Student: The target is the bacterial AmmeMemoRadiSam system protein A, possibly just one domain of it: MDDLSLDEQRFLLDLARESIRALGRGARMESLEVPPESRLSAPRAAFVTLHKRGKLRGCIGHLGADRPLHQTVAKMAYEAAFHDPRFEPVALEELPDLDVEISVLTPPEPVESEDEIVVGRDGLIVEGEGRRGLLLPQVASSRGWDVATFLEQTCHKAGLDSEAWKRPTVKVYRFTAFVFGEKDLEKPSPDGS

The starting design is a minibinder of 63 residues: MELTPEEKARKIAEKFIERKEKDGYELESLDIDEFEEDGEEHYAFTFRFKKPGEDELIQMQVV

Backbone model:
């Protein structure tokens, strides 16, 4: 199951916002508990993206699926608010203008055939021979690459030759992203006003 | 003459590296991908940071 429930989405968005709110001295986040069995505790790679009035302000993510999802979300939001040199700590006056978006990556799935790869939807991982490389879907689509080029470039990203993905010592994986944001959860009434 | 958008983005990445190094991480590699979305240039900086027993693969996107 790739989708988080609306409650899980709201939880993560609130958590990210609380991490941002805890700017300045003395603020701490101690009020949120997540059961270890929850999908929110599953190890997943994720990005936190900040917008202000529809304009991209920054995006920070952890690409490893090696720690609980909720911890990654809180830390990436915290990094943006506290350690990201592009942003002053978010002022209280800015909070109503700030929009949080989260991208959760699907677990990587092995690719056995080029035909399984969809440029613009799939990211790729190439791993083997002591190397690993990853490219996001938008890198391929923004450059107009075909699947063969996408594979070759992901090999180069791993520090391997263009045809490395054909070798049995090299594995190719694909992933997608499940994206949700505060605007998506606060949709206007459908009555047409 | 002002810094180019790429030069500005690289300065941001350098500051991020400095902060991670203060936390005890060592930069193992840095990759940069440039792409365009909605008519704007984006720079995706992918950092591999390591310290004993720990590995982080972090991406920061700058417009």
């Amino acid at each position: 199951m790739d989708d988080l429930s609306l409650d899980e989405q709201r939880f993560l968005l609130d958590l990210a916002r609380e991490s941002i709110r805890a700017l300045g001295r003395g603020a701490r986040m101690e009020s949120l508990e997540v059961p270890p069995e929850s999908r929110l505790s599953a190890p997943r790679a994720a990005f936190v993206t900040l917008h202000k009035r529809g304009k991209l302000r920054g995006c920070i993510g952890h690409l490893g699926a090696d720690r609980p999802l909720h911890q990654t979300v809180a830390k990436m939001a915290y990094e943006a608010a506290f350690h990201d040199p592009r942003f002053e700590p978010v002022a209280l006056e800015e909070l109503p203008d700030l929009d949080v978006e989260i991208s959760v990556l699907t677990p990587p799935e092995p690719v056995e055939s080029e035909d399984e790869i969809v440029v613009g939807r799939d990211g790729l991982i190439v791993e083997g021979e002591g190397r690993r490389g990853l490219l996001l879907p938008q890198v391929a689509s923004s450059r107009g690459w075909d699947v063969a080029t996408f594979l070759e470039q992901t090999c180069h990203k791993a520090g391997l030759d263009s045809e490395a993905w054909k070798r049995p010592t090299v594995k190719v994986y694909r992933f997608t992203a499940f994206v949700f944001g505060e605007k998506d959860l606060e949709k206007p009434s459908p009555d047409g006003s | 003459m002002e810094l180019t958008p790429e030069e500005k983005a690289r300065k941001i990445a350098e500051k991020f590296i400095e902060r991670k190094e203060k936390d005890g991480y060592e930069l193992e590699s840095l990759d940069i991908d440039e792409f365009e979305e909605d008519g704007e240039e984006h720079y995706a900086f992918t950092f591999r940071f390591k310290k004993p027993g720990e590995d982080e693969l972090i991406q920061m996107q700058v417009v």

Where do they meet?

Tutor: Binder strand 3 pairs its backbone with the target stretch from C59 to L63, beside the target's hydrophobic F47. Binder helix 1 lies against target H83, P85 and R86, while strand 1 reaches target Q138, V139, R143 and K157. All structures and changes in binding here are computed predictions, unconfirmed by measurement. Each mutant is compared with the parent, the best design so far.

Student: What happens with R to Y at position 19?

Tutor: It scores about level with the parent, so it is not kept. In helix 1, R19 hydrogen-bonds to the backbone of target F82 and rests on H83. Tyrosine keeps the H83 contact, and both touches and hydrogen-bonds to target E79, apparently an even trade.

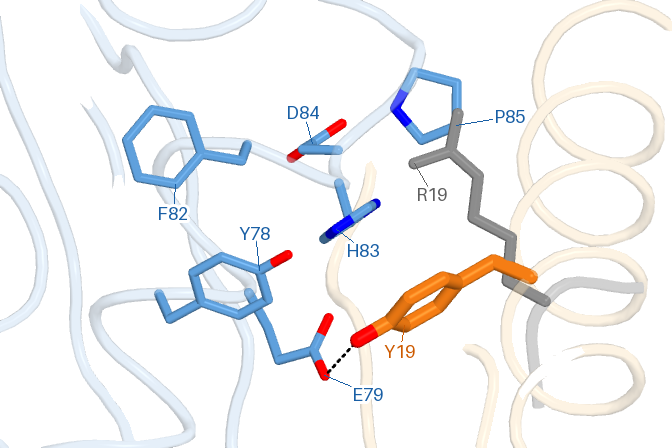
R to Y at position 19 near target E79, F82 and H83, with the old side chain gray, the new one orange and target residues blue. Here and below, any dashes link polar atoms that lie close in one sampled model; the text goes by what most predictions agree on, which may be fewer bonds.

Student: And I to M at position 58, in strand 3?

Tutor: Predicted affinity hardly moves, and I58 stays. Isoleucine only grazes target I60, G61, H62 and M76. The longer, flexible methionine settles against M76, but that contact brings no evident benefit.

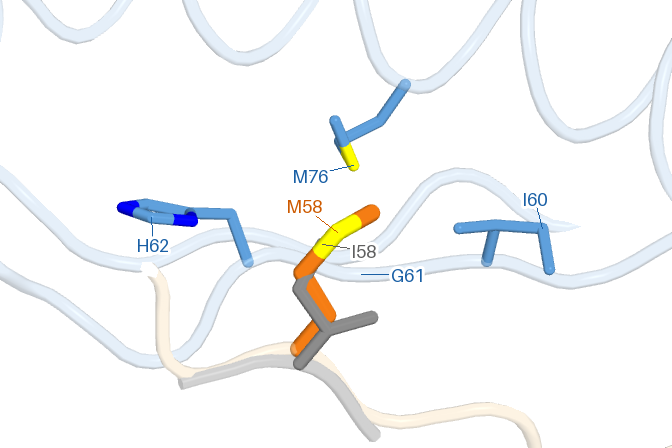
I to M at position 58, with target I60, G61, H62 and M76.

Student: What about M to L at position 60 with Q to E at position 61?

Tutor: The pair is expected to reduce affinity and is dropped. In the parent, M60 lies against target I60, while Q61 pairs with the backbone of target C59 and makes a backbone hydrogen bond with R86. The mutant cannot be placed reliably. A charge within the paired strand may be costly, but the two substitutions cannot be separated here.

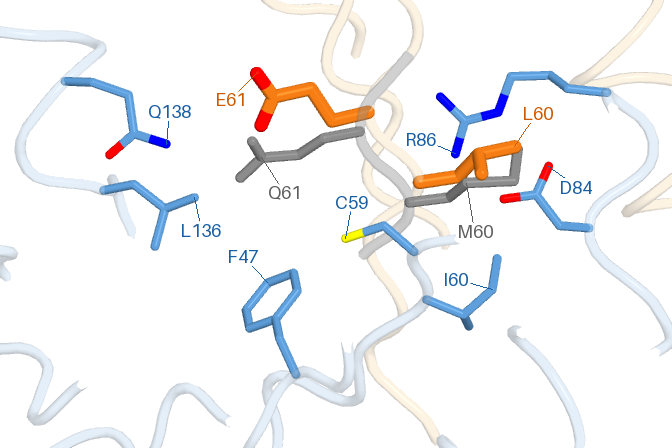
M to L at position 60 and Q to E at position 61, with target C59, I60 and R86.

Student: Suppose we take Q to M at position 61 by itself.

Tutor: That is expected to enhance affinity, and it becomes the parent. Where glutamine paired with target C59, methionine pairs with target G61, so the strand has slid by two residues. Its side chain nestles against target F47, L63 and L136. A flexible, nonpolar chain suits that greasy patch, which probably favors the new alignment.

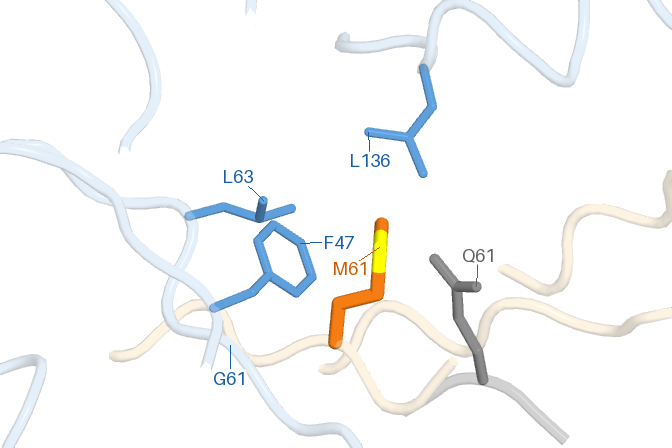
Q to M at position 61, with the old binder laid onto the new pose beside target F47, G61, L63 and L136.

Student: How does D to E at position 33 fare?

Tutor: It scores below the parent and is discarded. In strand 1, D33 touches target V139 and forms a salt bridge with K157. Glutamate keeps the charge but is one carbon longer, and the complex no longer has a dependable pose. Reach may matter here as well as charge.

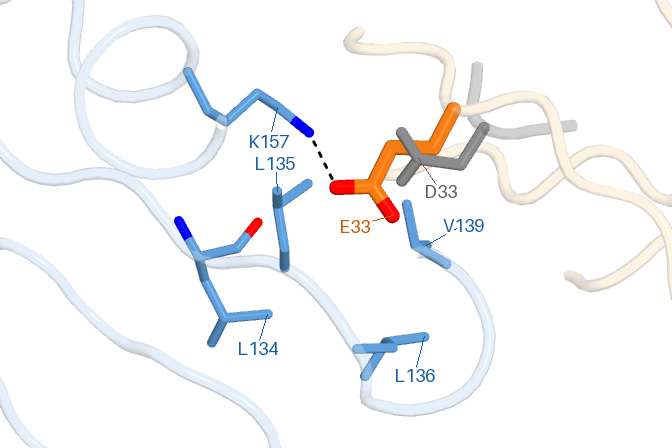
D to E at position 33, with target L134, V139 and K157.

Student: And K to F at position 15, in helix 1?

Tutor: Affinity is expected to fall, so K15 remains. Both side chains rest on target P85, so the ring gains no new partner, while binder D33 loses its contact with target V139. Perhaps the bulk nudges the binder out of place.

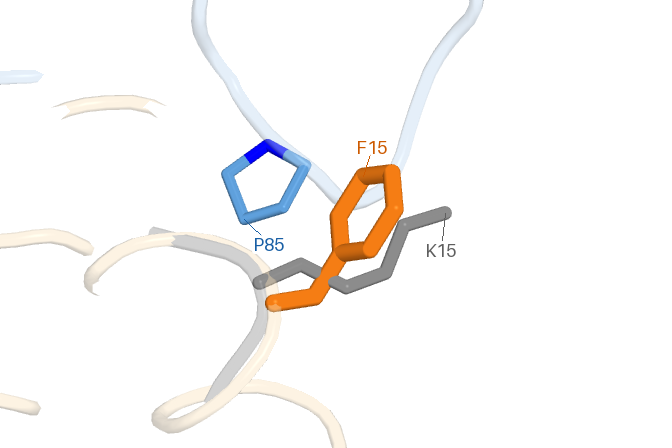
K to F at position 15, with target P85.

Student: What if R to Y at position 19 comes with E to K at position 56?

Tutor: Together they score above the parent, and both are carried forward. Tyrosine stays against target H83 but lacks the arginine's hydrogen bond to that residue's backbone. In a binder loop, E56 had a salt bridge with target R67, whereas lysine has no lasting partner. Those losses do not explain a gain. Tyrosine alone was neutral, but in an earlier parent, so neither substitution can take the credit.

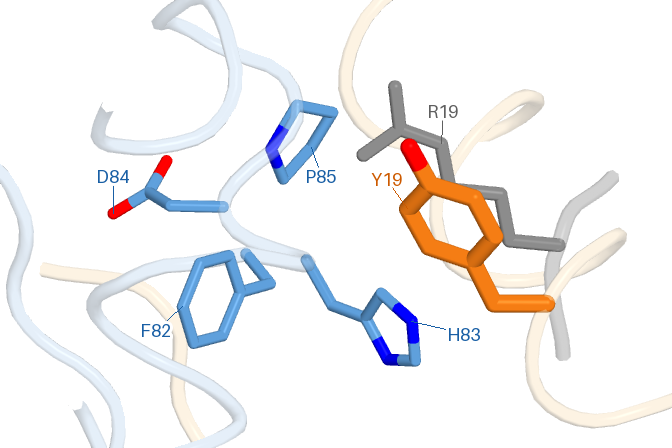
R to Y at position 19, with target F82, H83, D84 and P85.

Student: What does F to E at position 35 do?

Tutor: It is expected to reduce affinity and is set aside. F35, in strand 1, lies across target Q138 and V139, while glutamate merely brushes R143. Backbone hydrogen bonds from binder E34 to target R143 and from binder E36 to target S142 also vanish. The ring seems to hold this whole segment in place.

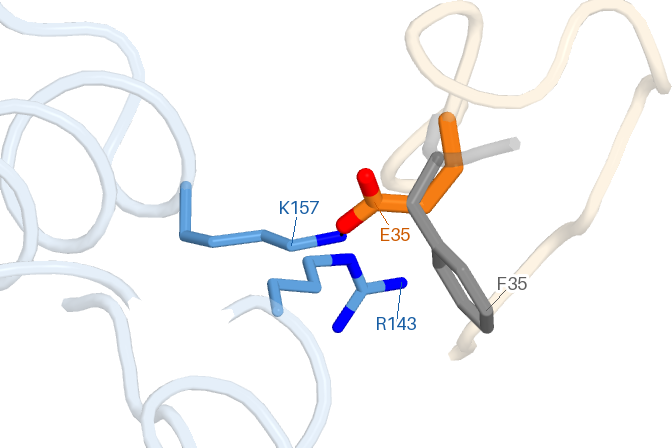
F to E at position 35, with the old binder laid onto the new pose near target R143 and K157.

Student: How about I to N at position 32, on the same strand?

Tutor: This mutant scores far below the parent, so I32 stays. Isoleucine scarcely reaches target K157, and asparagine actually gains a backbone hydrogen bond with it. However, binder D23 now sits near target E79, two negative charges together. That may not explain so large a drop; isoleucine, which favors strands, may also support the binder's own fold.

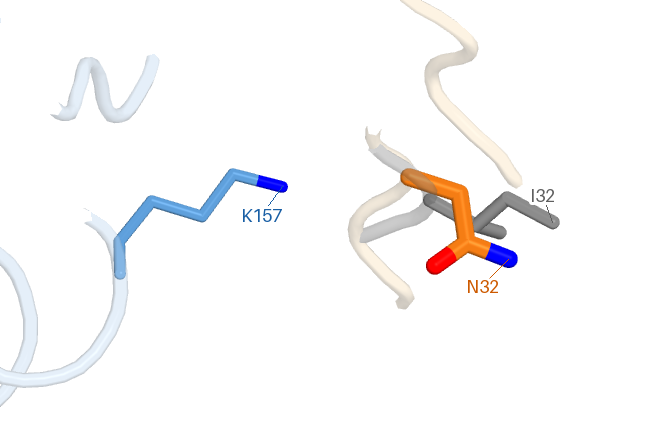
I to N at position 32, with target K157.

Student: And M to F at position 61?

Tutor: A large loss of affinity is expected, and methionine is retained. The pose shifts, and phenylalanine lies on target I60 and P85, away from the F47, L63 and L136 patch. Binder Q59 loses its pairing with target L63, and binder M60 leaves target M76. New contacts with target H62, R67 and K157 do not compensate. The rigid ring probably fits poorly where methionine can bend.

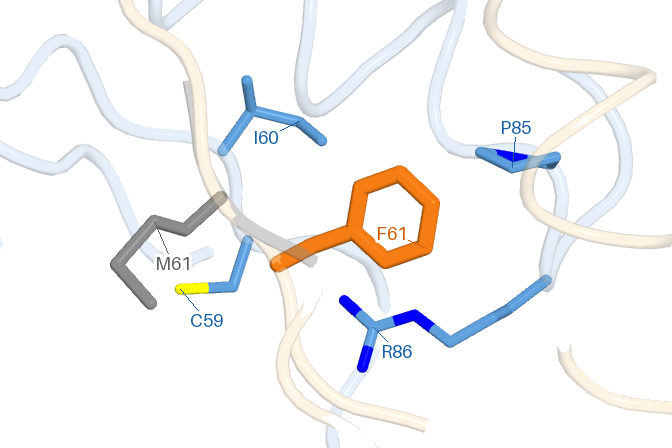
M to F at position 61, with the old binder laid onto the new pose beside target I60 and P85.

Student: What comes of H to R at position 42, in strand 2?

Tutor: The mutant scores above the parent and replaces it. Histidine has no persistent target contact, and arginine comes near target R86. Two positive charges should repel, so the contacts leave this improvement unexplained.

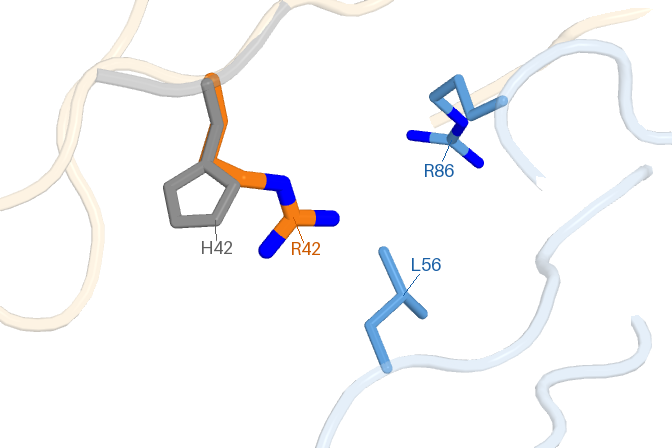
H to R at position 42, with target L56 and R86.

Student: What about E to Q at position 14 with V to I at position 62?

Tutor: The combination is expected to enhance affinity, giving a new parent. Position 14, in helix 1, makes no stable target contact either way. In strand 3, V62 touches target I60, and the larger isoleucine also reaches P85 and R86. Meanwhile, binder Y19 touches and hydrogen-bonds to target E79, which loses its salt bridge with binder K20. Fuller packing at 62 is a plausible cause, though neither substitution is isolated.

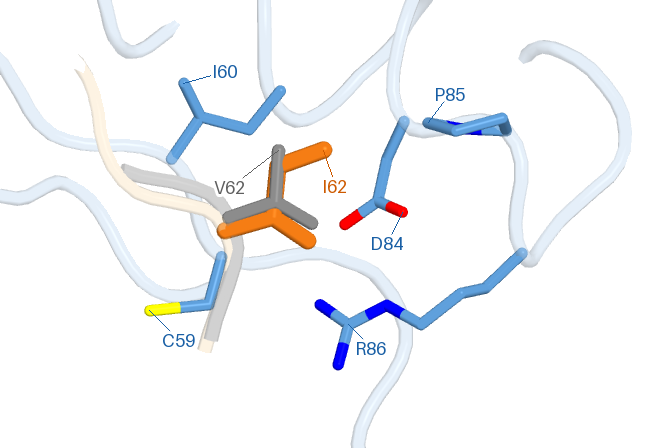
V to I at position 62, with target I60, P85 and R86.

Student: And I to S at position 12, in helix 1?

Tutor: Little change in affinity is expected, and the parent stands. Isoleucine contacts target P85 and R86, while the small serine keeps only P85. That R86 contact appears dispensable.

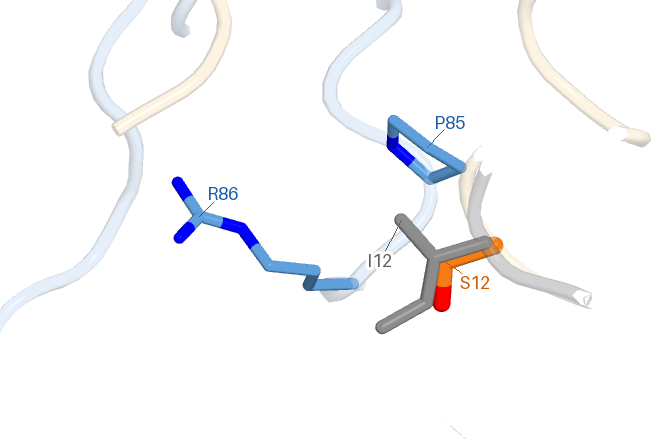
I to S at position 12, with target P85 and R86.

Student: How does Q to W at position 59 do with M to W at position 61?

Tutor: That mutant falls far below the parent and is not kept. Q59 pairs with and leans on target L63, and M61 pairs with target G61 while covering the hydrophobic patch. With two tryptophans, no trustworthy pose emerges. Crowding is likely, consistent with phenylalanine at 61, but either ring could be responsible.

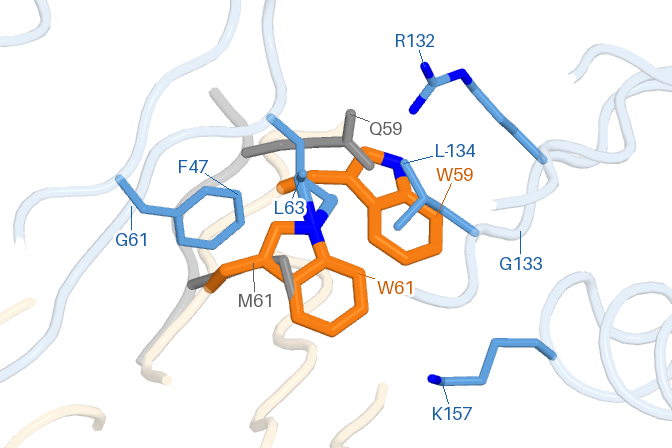
Q to W at position 59 and M to W at position 61, with target F47, G61 and L63.

Student: What about M to L at position 60 alone?

Tutor: It scores about the same as the parent, so M60 stays. Methionine touches target M76, and the similarly nonpolar leucine touches both M76 and H62. This casts suspicion on glutamate at 61 in the earlier pair, although the strand was aligned differently then.

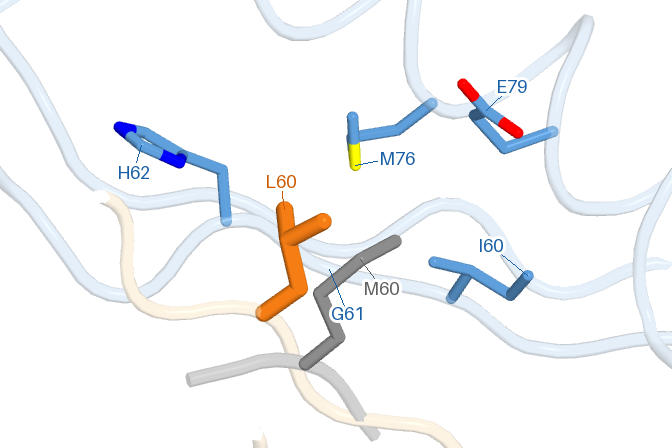
M to L at position 60, with target H62 and M76.

Student: And R to W at position 48, in strand 2?

Tutor: Affinity is expected to stay much the same, and R48 is retained. Arginine sits near the like-charged target R132. Tryptophan removes that encounter but finds no regular partner, suggesting that the repulsion costs little.

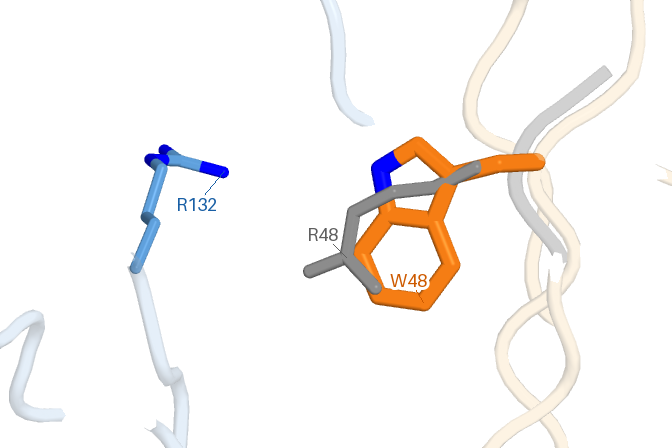
R to W at position 48, with target R132.

Student: Which design is best overall?

Tutor: The one carrying Q14, Y19, R42, K56, M61 and I62, which scores far above the start and has a confidently predicted interface: MELTPEEKARKIAQKFIEYKEKDGYELESLDIDEFEEDGEERYAFTFRFKKPGEDKLIQMMIV

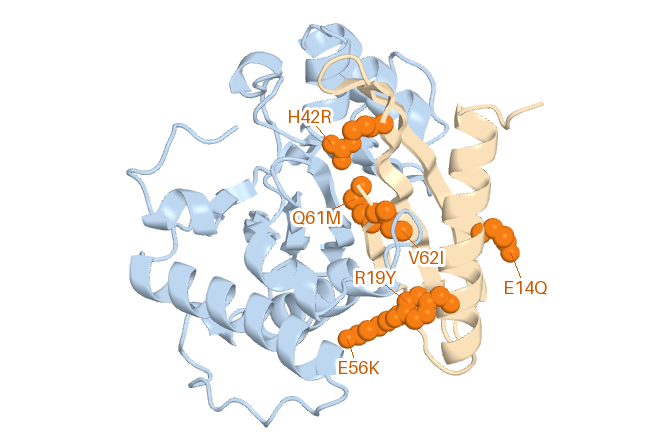
The whole final complex, with the target pale blue, the binder pale orange and side chains that differ from the start as orange spheres.

Student: So what does this target want from a binder?

Tutor: The predictions favor a paired strand, with binder Q59, M61 and V63 matched to the backbones of target L63, G61 and C59. Position 61 does best with a flexible, nonpolar side chain against target F47, L63 and L136. Position 60 accepts methionine or leucine against target M76, and isoleucine at 62, improving as part of a pair, spans target I60, P85 and R86.

On strand 1, they favor a short acid at 33 for target K157 and phenylalanine at 35 over target Q138 and V139. Helix 1 covers target P85 and H83, with some tolerance at 12 and 19. Arginine at 42 is favored for unclear reasons.

They argue against bulky rings at 61 or 15, glutamate at 33 or 35, and asparagine at 32. An added contact, or a like charge removed, does not by itself raise predicted affinity.